Side-chain substitutions in a minibinder against a tRNA methyltransferase

The chosen site on tRNA (guanine-N(7)-)-methyltransferase from Pseudomonadota posed a problem of mixed chemistry. Leucines that could be shielded from water lay among acidic, amide and basic side chains that needed water or a polar partner. An 83-residue helical binder had to accommodate both kinds of surface.

Target sequence: MTERPYRKVRSFVNRPGRLTNAQRRALNQLFPRWGIDFGAPIDMQDLFNRETTRVLDIGFGDGEALLTLAANNPTIDYLGIEVHEPGIGHLLLLLEQAGITNVRIIQHDAVEVISDMLLDCQFDAVNLFFPDPWPKKRHHKRRLIQPAFINDVSRILKANGLLHITTDWDNYAEHIRETLKKNGLFSLINEDKSLPLMCRPPTKFERRGKRLGHNVTDFYFCLK

Starting binder: EDEFIEIFAFLKKEFKKYNPKEFTLEDLAELLRKALKKFPDLSEEDLFRNINVLQAVPGMPKFSQEELDRVGDEVWKEYEKNR

Modelled complex:
Amino acid sequence: MTERPYRKVRSFVNRPGRLTNAQRRALNQLFPRWGIDFGAPIDMQDLFNRETTRVLDIGFGDGEALLTLAANNPTIDYLGIEVHEPGIGHLLLLLEQAGITNVRIIQHDAVEVISDMLLDCQFDAVNLFFPDPWPKKRHHKRRLIQPAFINDVSRILKANGLLHITTDWDNYAEHIRETLKKNGLFSLINEDKSLPLMCRPPTKFERRGKRLGHNVTDFYFCLK
Amino acid sequence: EDEFIEIFAFLKKEFKKYNPKEFTLEDLAELLRKALKKFPDLSEEDLFRNINVLQAVPGMPKFSQEELDRVGDEVWKEYEKNR
């Protein structure tokens, strides 16, 4: 049995958009304040300089949900990972305007960040809101939520850590449920909105989706 | 894009005129009406986008999502009627 030369399937595809002048300035001038260059492994204690609840936000998009969470929870520290420059620029502008100090960001592929930069047992929660669903069957390999990724997430979570996954694609919701069940490292638990780690701000598109009958599924998986 | 940041800055500036400890849902509705007057090209989706991030305005009281949705619906319906 011969192995083919392997091509790494990237879970996030950089989809460059047009940068506004403000976003370009933010990427150049504000990134050093909140940003971290991809590189050597980093300890979250060294990064945030305090011992408190820590959340990883994978693929924060335009960053508005992350901003809202950080503003509402000043005693929680957030690390965000994103590749989309317009989204990162947008978040940086908001972080400056709001004076947010409990967020850091890494502009890089999330799989590589988790593998190469993040240490074991560092996070109380991992948020994965609306990962790309890749609806065509031939593209399902591009879906971020695969067995290897779930193992990587389990490594960086603390005991009893929470994996919070959100999707509005029923097919992907089924895939997520099956993948986590086969993995066996997590228990699916009920929502409790009194817990800050289980609150997710609605997106700007959720109202339209709701009016059109689209379902949004939030999964709360607790590391066993 | 740049307009959203301008709207956020506007809301932050206008909110400074209020006592945060006495700020009500009706005051929030009035802030949103001021934003629609200042930025008349806002869509319904953009209005609710701004409502969702308003909680990041320094000193803004915490409102439930149900309260925010109700205020947004009221303000938008009123604005649409008068356009």
């Amino acid at each position: 049995m011969t192995e083919r030369p392997y091509r790494k399937v990237r879970s996030f595809v950089n989809r460059p958009g047009r940068l506004t002048n403000a976003q370009r300035r933010a990427l150049n001038q504000l990134f050093p304040r909140w940003g971290i260059d991809f590189g050597a492994p980093i300890d979250m204690q060294d990064l945030f300089n305090r011992e408190t609840t820590r959340v990883l936000d994978i693929g924060f998009g335009d960053g508005e949900a992350l901003l809202t969470l950080a503003a509402n929870n000043p005693t929680i520290d957030y690390l965000g990972i994103e590749v989309h420059e317009p989204g990162i620029g947008h978040l940086l502008l908001l972080l400056e305007q709001a004076g947010i100090t409990n967020v850091r960001i890494i502009q890089h592929d999330a799989v590589e960040v988790i593998s190469d930069m993040l240490l074991d047992c560092q996070f109380d929660a991992v948020n994965l809101f609306f990962p790309d669903p890749w609806p065509k069957k031939r593209h399902h390999k591009r879906r971020l939520i695969q067995p290897a990724f779930i193992n990587d997430v389990s490594r960086i979570l603390k005991a009893n850590g929470l994996l919070h996954i959100t999707t509005d694609w029923d097919n992907y919701a089924e895939h997520i449920r099956e993948t986590l069940k086969k993995n066996g490292l997590f228990s699916l638990i009920n929502e409790d909105k009194s817990l800050p780690l289980m609150c997710r701000p609605p997106t700007k598109f959720e109202r339209r989706g709701k009016r059109l009958g689209h379902n949004v599924t939030d999964f709360y998986f607790c590391l066993k | 894009e740049d307009e959203f940041i301008e709207i956020f800055a506007f809301l932050k500036k206008e909110f400074k005129k209020y006592n945060p400890k006495e700020f009500t849902l009706e005051d929030l509705a009035e802030l949103l009406r001021k934003a629609l007057k200042k930025f008349p090209d806002l869509s319904e989706e953009d209005l609710f986008r701004n409502i969702n991030v308003l909680q990041a305005v320094p000193g803004m009281p915490k409102f439930s999502q149900e309260e925010l949705d109700r205020v947004g619906d009221e303000v938008w319906k009123e604005y649409e009627k008068n356009r």

Every structure described here, and every gain, loss or lack of change in binding, was computed rather than measured. Each design was compared with the parent sequence, the best found up to that point.

Design 1. Binder Lys12 to Trp was combined with Glu45 to Thr. Lys12, in helix 1, had hydrogen-bonded to target Gln97, and Glu45, in helix 3, had formed a salt bridge with target Arg208. Carrying both substitutions, the binder was predicted to be far weaker than the parent sequence. No reliable bound structure emerged. Losing polar partnerships on two helices may have been responsible, although the effects could not be separated.

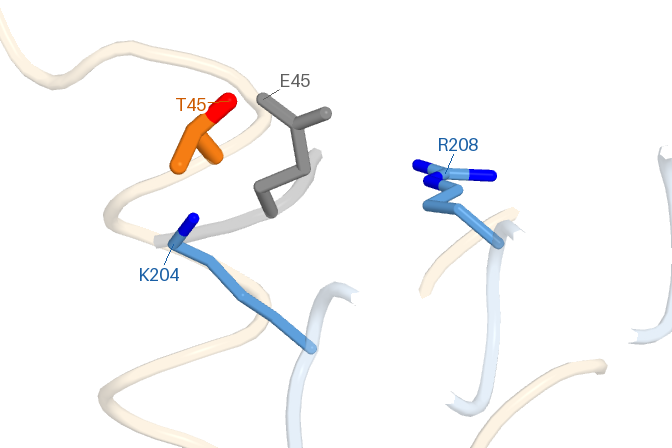
Glu45 to Thr is shown near target Lys204 and Arg208, with the old side chain gray, the new one orange and target residues blue. Throughout, dashed lines are the polar contacts of just the one model drawn; the text counts only contacts that most of the models share.

Design 2. Binder Phe8 to Val replaced a helix 1 ring that had rested against target Leu94, Gln97 and Ala98. With this substitution applied, predicted binding fell sharply. The binder could not be placed with confidence. Valine, although hydrophobic, was probably too small to cover the same surface.

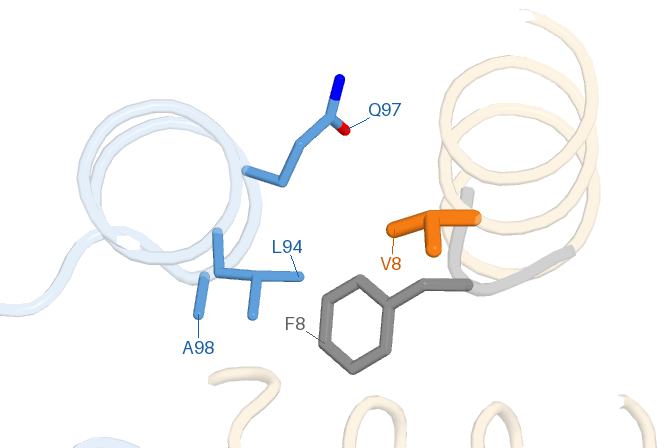
Phe8 to Val is shown with target Leu94, Gln97 and Ala98.

Design 3. Binder Phe4 to Ile replaced another helix 1 ring, which had contacted target Glu64, His90 and Leu94. Given this substitution, the model expected greatly improved binding, and the design became the parent sequence. Ile4 touched only His90. Elsewhere, binder Glu45 gained contact with target Lys204, while binder Lys12 lost its hydrogen bond to the Gln97 side chain. The contacts did not explain the gain, though a smaller residue may have let the helix settle more comfortably.

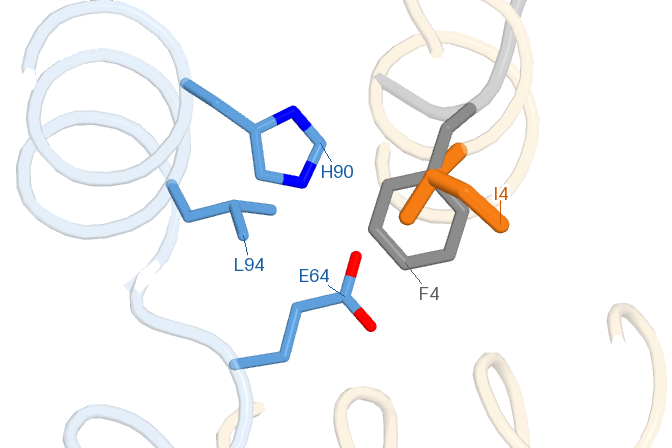
Phe4 to Ile is shown with target Glu64, His90 and Leu94.

Design 4. Binder Phe48 to His altered a helix 3 residue that had lain against target Arg207. This variant was predicted to bind less avidly than the parent sequence. His48 kept that contact and added a hydrogen bond to Arg207, while binder Arg49 gained packing against target Glu64. The added contacts left the decline unexplained, but a new hydrogen bond need not repay the cost of stripping water from polar groups.

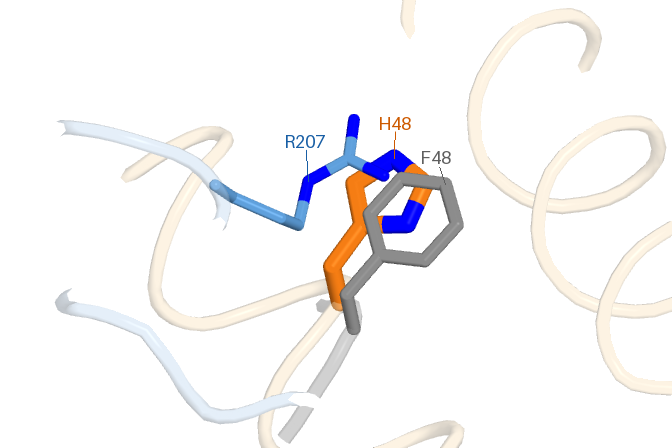
Phe48 to His is shown beside target Arg207.

Design 5. Three binder substitutions came together: Glu45 to Gln, Val53 to Asn and Lys62 to Asn. Glu45 had contacted target Lys204 and Arg208, Val53 in helix 3 had touched target Glu64 and Leu67, and Lys62 in a loop had hydrogen-bonded to the backbone of target Asn72. Carrying all three, the binder was modelled as much weaker. It had no dependable binding position. Neutralizing an acid, making a nonpolar contact polar and shortening the lysine could each have contributed.

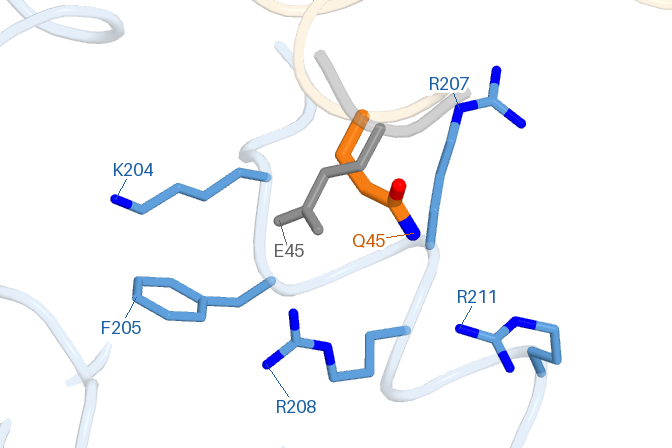
Glu45 to Gln is overlaid on the earlier bound structure near target Lys204, Arg207 and Arg208.

Design 6. Binder Asn52 to Phe changed a helix 3 residue that had hydrogen-bonded through its backbone to target Thr68 and through its side chain to the backbone of target Pro202. Once it was applied, computed binding went down steeply. Phe52 made neither bond, instead pressing against target Glu64, Ala65, Thr68, Pro201 and Pro202. The ring probably crowded this partly polar space, so broader contact did not mean a better fit.

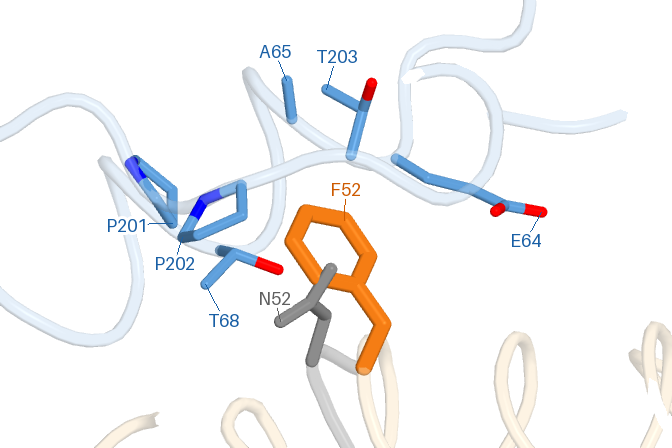
Asn52 to Phe is shown among target Glu64, Ala65, Thr68, Pro201 and Pro202.

Design 7. Binder Ile5 to Gln accompanied Ala9 to Ser and Gln55 to Phe. In helix 1, Ile5 had contacted target His90, Leu93 and Leu94, and the Ala9 backbone had hydrogen-bonded to target Gln97. Gln55, in helix 3, had touched target Thr68 and hydrogen-bonded to Asn72. Given these substitutions, the model expected severely diminished binding. No convincing complex formed. An amide facing leucines and a ring facing an amide were both plausible mismatches, but neither was tested alone.

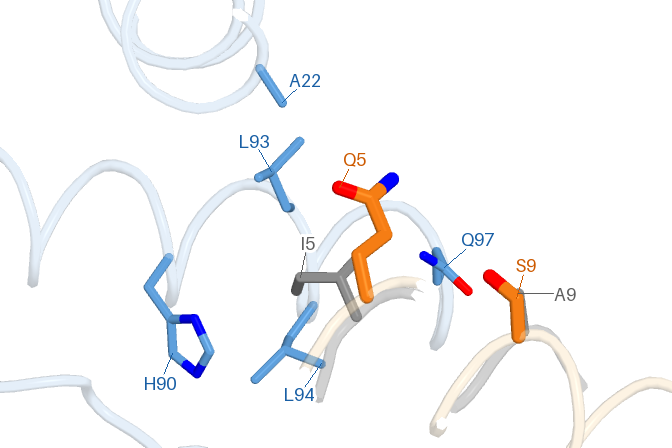
Ile5 to Gln and Ala9 to Ser are overlaid on the earlier bound structure near target His90, Leu93, Leu94 and Gln97.

Design 8. The binder received Ile4 to Asn, Lys12 to Gln and Val53 to Phe. Ile4 had touched target His90, Lys12 the backbone of target Gln97, and Val53 target Glu64 and Leu67. The variant was predicted to bind far less avidly. Its placement was uncertain. Added polarity at position 4, shorter reach at 12 or excess bulk at 53 might have been the cause.

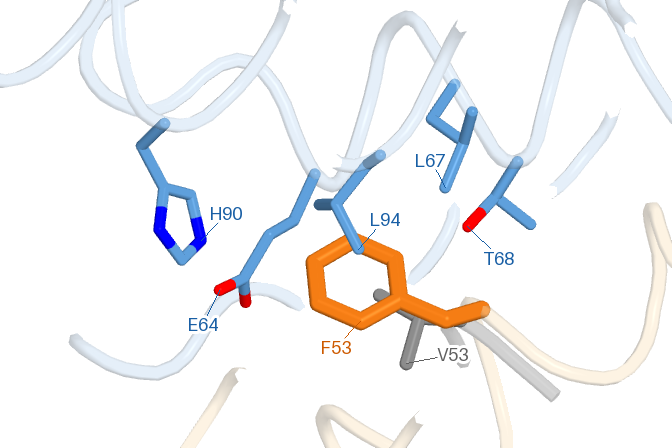
Val53 to Phe is overlaid on the earlier bound structure near target Glu64, Leu67 and Thr68.

Design 9. Binder Phe8 to Val was joined by Glu44 to Asp and Glu45 to Phe. Phe8 had covered target Leu94, Gln97 and Ala98, Glu44 in helix 3 had only grazed target Arg207, and Glu45 had engaged target Lys204 and Arg208. With these substitutions, the binder was predicted to be far weaker. Its contacts could not be reliably assigned. Val8 alone had produced such a result, so little could be inferred about the other two.

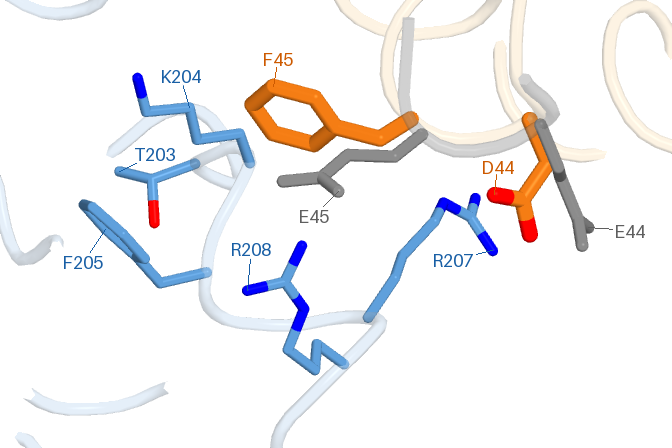
Glu44 to Asp and Glu45 to Phe are overlaid on the earlier bound structure near target Lys204, Arg207 and Arg208.

Design 10. Binder Glu1 to Met was combined with Lys12 to Asn and Val53 to Asn. The terminal Glu1 had brushed target His90, Lys12 had hydrogen-bonded to the target Gln97 backbone, and Val53 had contacted target Glu64 and Leu67. When these were applied, predicted binding went down. Met1 lay against target Ala22, Asn12 scarcely reached Gln97, and Asn53 kept valine's partners. The lost hydrogen bond or the amide beside Leu67 may have been costly.

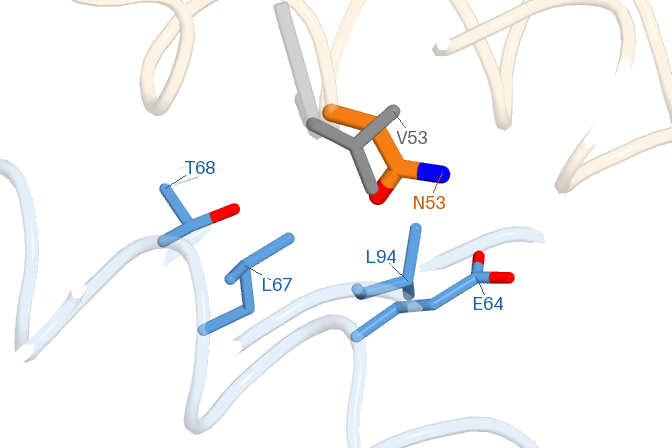
Val53 to Asn is shown with target Glu64, Leu67, Thr68 and Leu94.

Design 11. Binder Gln65 to Ile altered a helix 4 residue that had rested on target Pro202. Given this substitution, the model expected greatly diminished binding. Ile65 still touched Pro202, and the backbone of binder Ile5 gained a hydrogen bond to target Gln97. Nothing in these contacts accounted for the loss, although a flexible polar side chain may have suited the position better than a branched hydrophobic one.

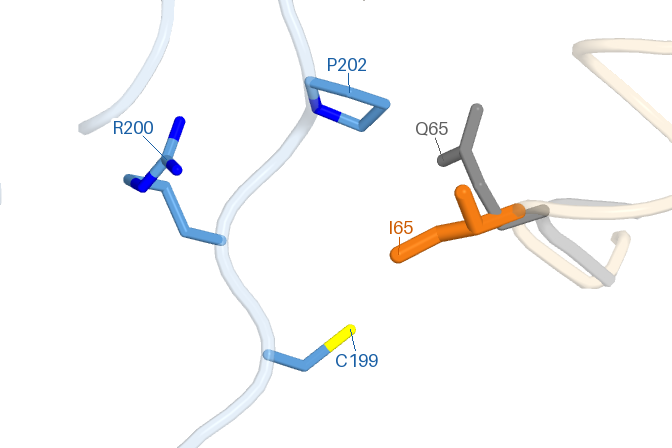
Gln65 to Ile is shown with target Cys199, Arg200 and Pro202.

Design 12. Binder Ala9 to Val was paired with Ile51 to Val. The Ala9 backbone had hydrogen-bonded to target Gln97, whereas Ile51, in helix 3, had made no lasting target contact. The variant was predicted to bind more avidly and became the parent sequence. Val9 packed against Gln97, binder Lys12 regained its bond to that side chain, and Val51 stayed clear of the target. Closer packing around Gln97 may have helped, but an indirect effect of Val51 remained possible.

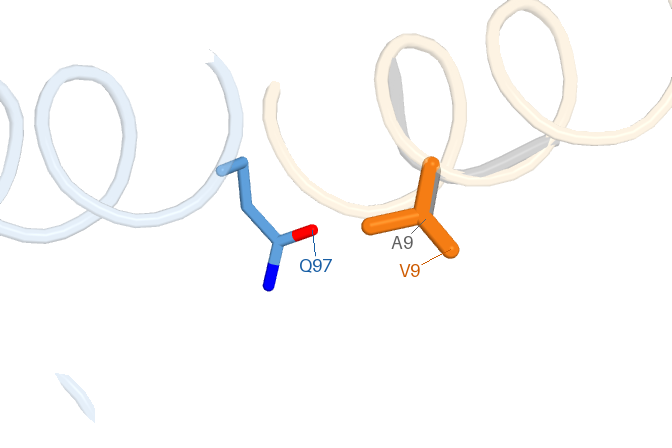
Ala9 to Val is shown beside target Gln97.

Design 13. The binder received Phe8 to Ile, Glu44 to Ile and Glu45 to Tyr. Phe8 had lain on target Leu94, Gln97 and Ala98, Glu44 had formed a salt bridge with target Arg208, and Glu45 had touched target Lys204. Carrying these substitutions, the binder was modelled as much weaker. No trustworthy arrangement was found. Removing the ring, or removing two acids that faced a basic patch, could have explained this.

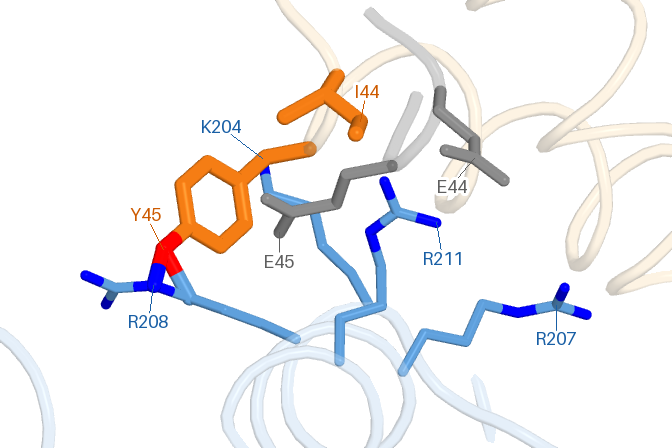
Glu44 to Ile and Glu45 to Tyr are overlaid on the earlier bound structure near target Lys204, Arg207, Arg208 and Arg211.

Design 14. Binder Phe48 to His was combined with Val53 to Ile and Lys77 to Ala. Phe48 had contacted target Arg207, Val53 had contacted target Glu64 and Leu67, and Lys77, in helix 4, had had no consistent target partner. With all three applied, computed binding went up, and the design became the parent sequence. His48 and Ile53 kept the same partners, and Ala77 had none. Binder Glu45 exchanged its Lys204 contact for a salt bridge with target Arg208, while binder Asn52 lost both hydrogen bonds. Since His48 alone had been unfavorable in an earlier parent, fuller packing by Ile53 or the removal of Lys77 seemed likelier explanations, though neither was isolated.

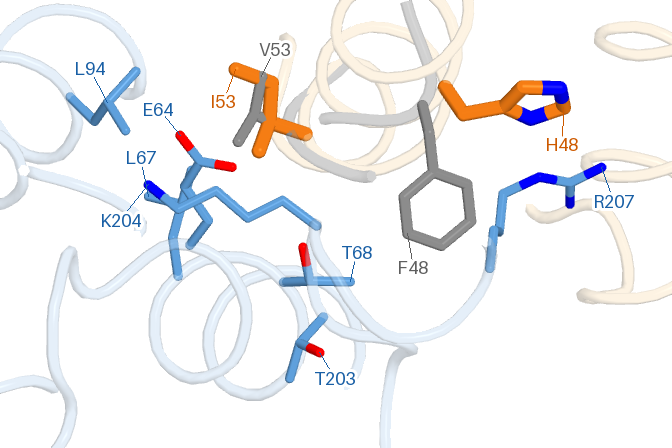
Phe48 to His and Val53 to Ile are shown with target Glu64, Leu67 and Arg207.

Design 15. Binder Glu1 to Gly removed a side chain that had only skimmed target His90. Given this substitution, the model expected essentially unaltered binding, and the parent sequence was retained. Gly1 lightly touched target Thr20, and binder Glu45 regained contact with target Lys204. The terminus was probably too peripheral to matter much.

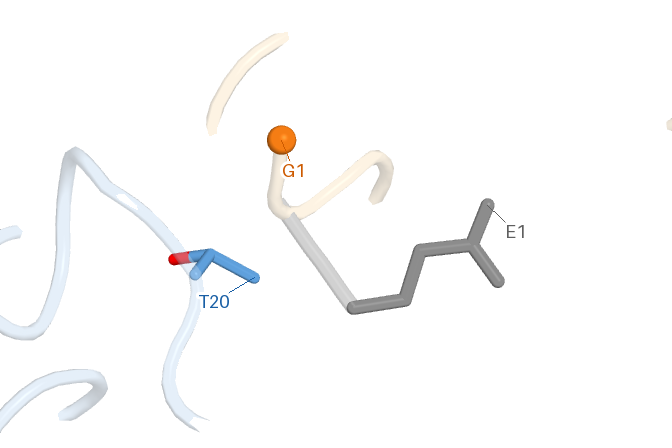
Glu1 to Gly is shown near target Thr20, with the previous binder overlaid on the new structure.

The best overall was design 14, which carried Phe4 to Ile, Ala9 to Val, Phe48 to His, Ile51 to Val, Val53 to Ile and Lys77 to Ala. Its interface was modelled with confidence, and its predicted binding far exceeded that of the starting binder.

Final binder: EDEIIEIFVFLKKEFKKYNPKEFTLEDLAELLRKALKKFPDLSEEDLHRNVNILQAVPGMPKFSQEELDRVGDEVWAEYEKNR

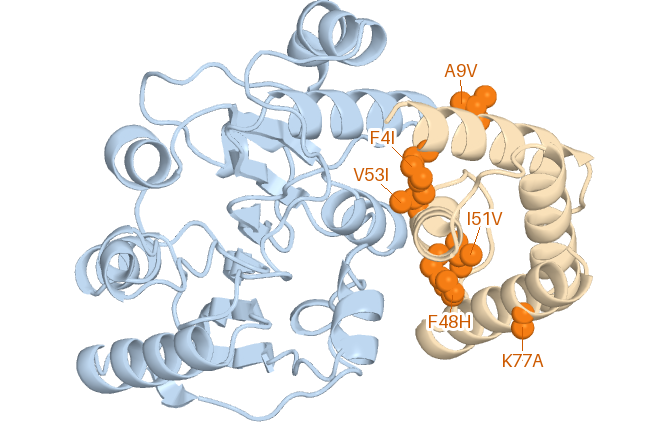
The whole final complex is shown with the target pale blue, the binder pale orange and the side chains differing from the start as orange spheres.

Against the target helix running from His90 to Ala98, the predictions favored nonpolar binder side chains of particular sizes: isoleucine rather than phenylalanine at position 4, and phenylalanine rather than valine at 8. Binder Ile5 completed this surface, with Val9 and the long, polar Lys12 meeting target Gln97. Near target Leu67, the favored designs had valine or isoleucine at binder position 53.

The polar surface was met by complementary partners. Binder Glu45 paired with target Arg208, binder Asp69 and Asp73 with target Arg207, and binder Arg49 with target Asp62 and Glu64. Binder Gln55 and Lys62 hydrogen-bonded to target Asn72, and binder Asp2 to target Thr20. None of these pairings was tested alone, although every design that replaced Glu45 fared far worse.

The predictions argued most directly against valine at binder position 8, a bulky ring at 52 and isoleucine at 65. They favored matching each side chain's size and polarity to its surroundings over simply adding contacts.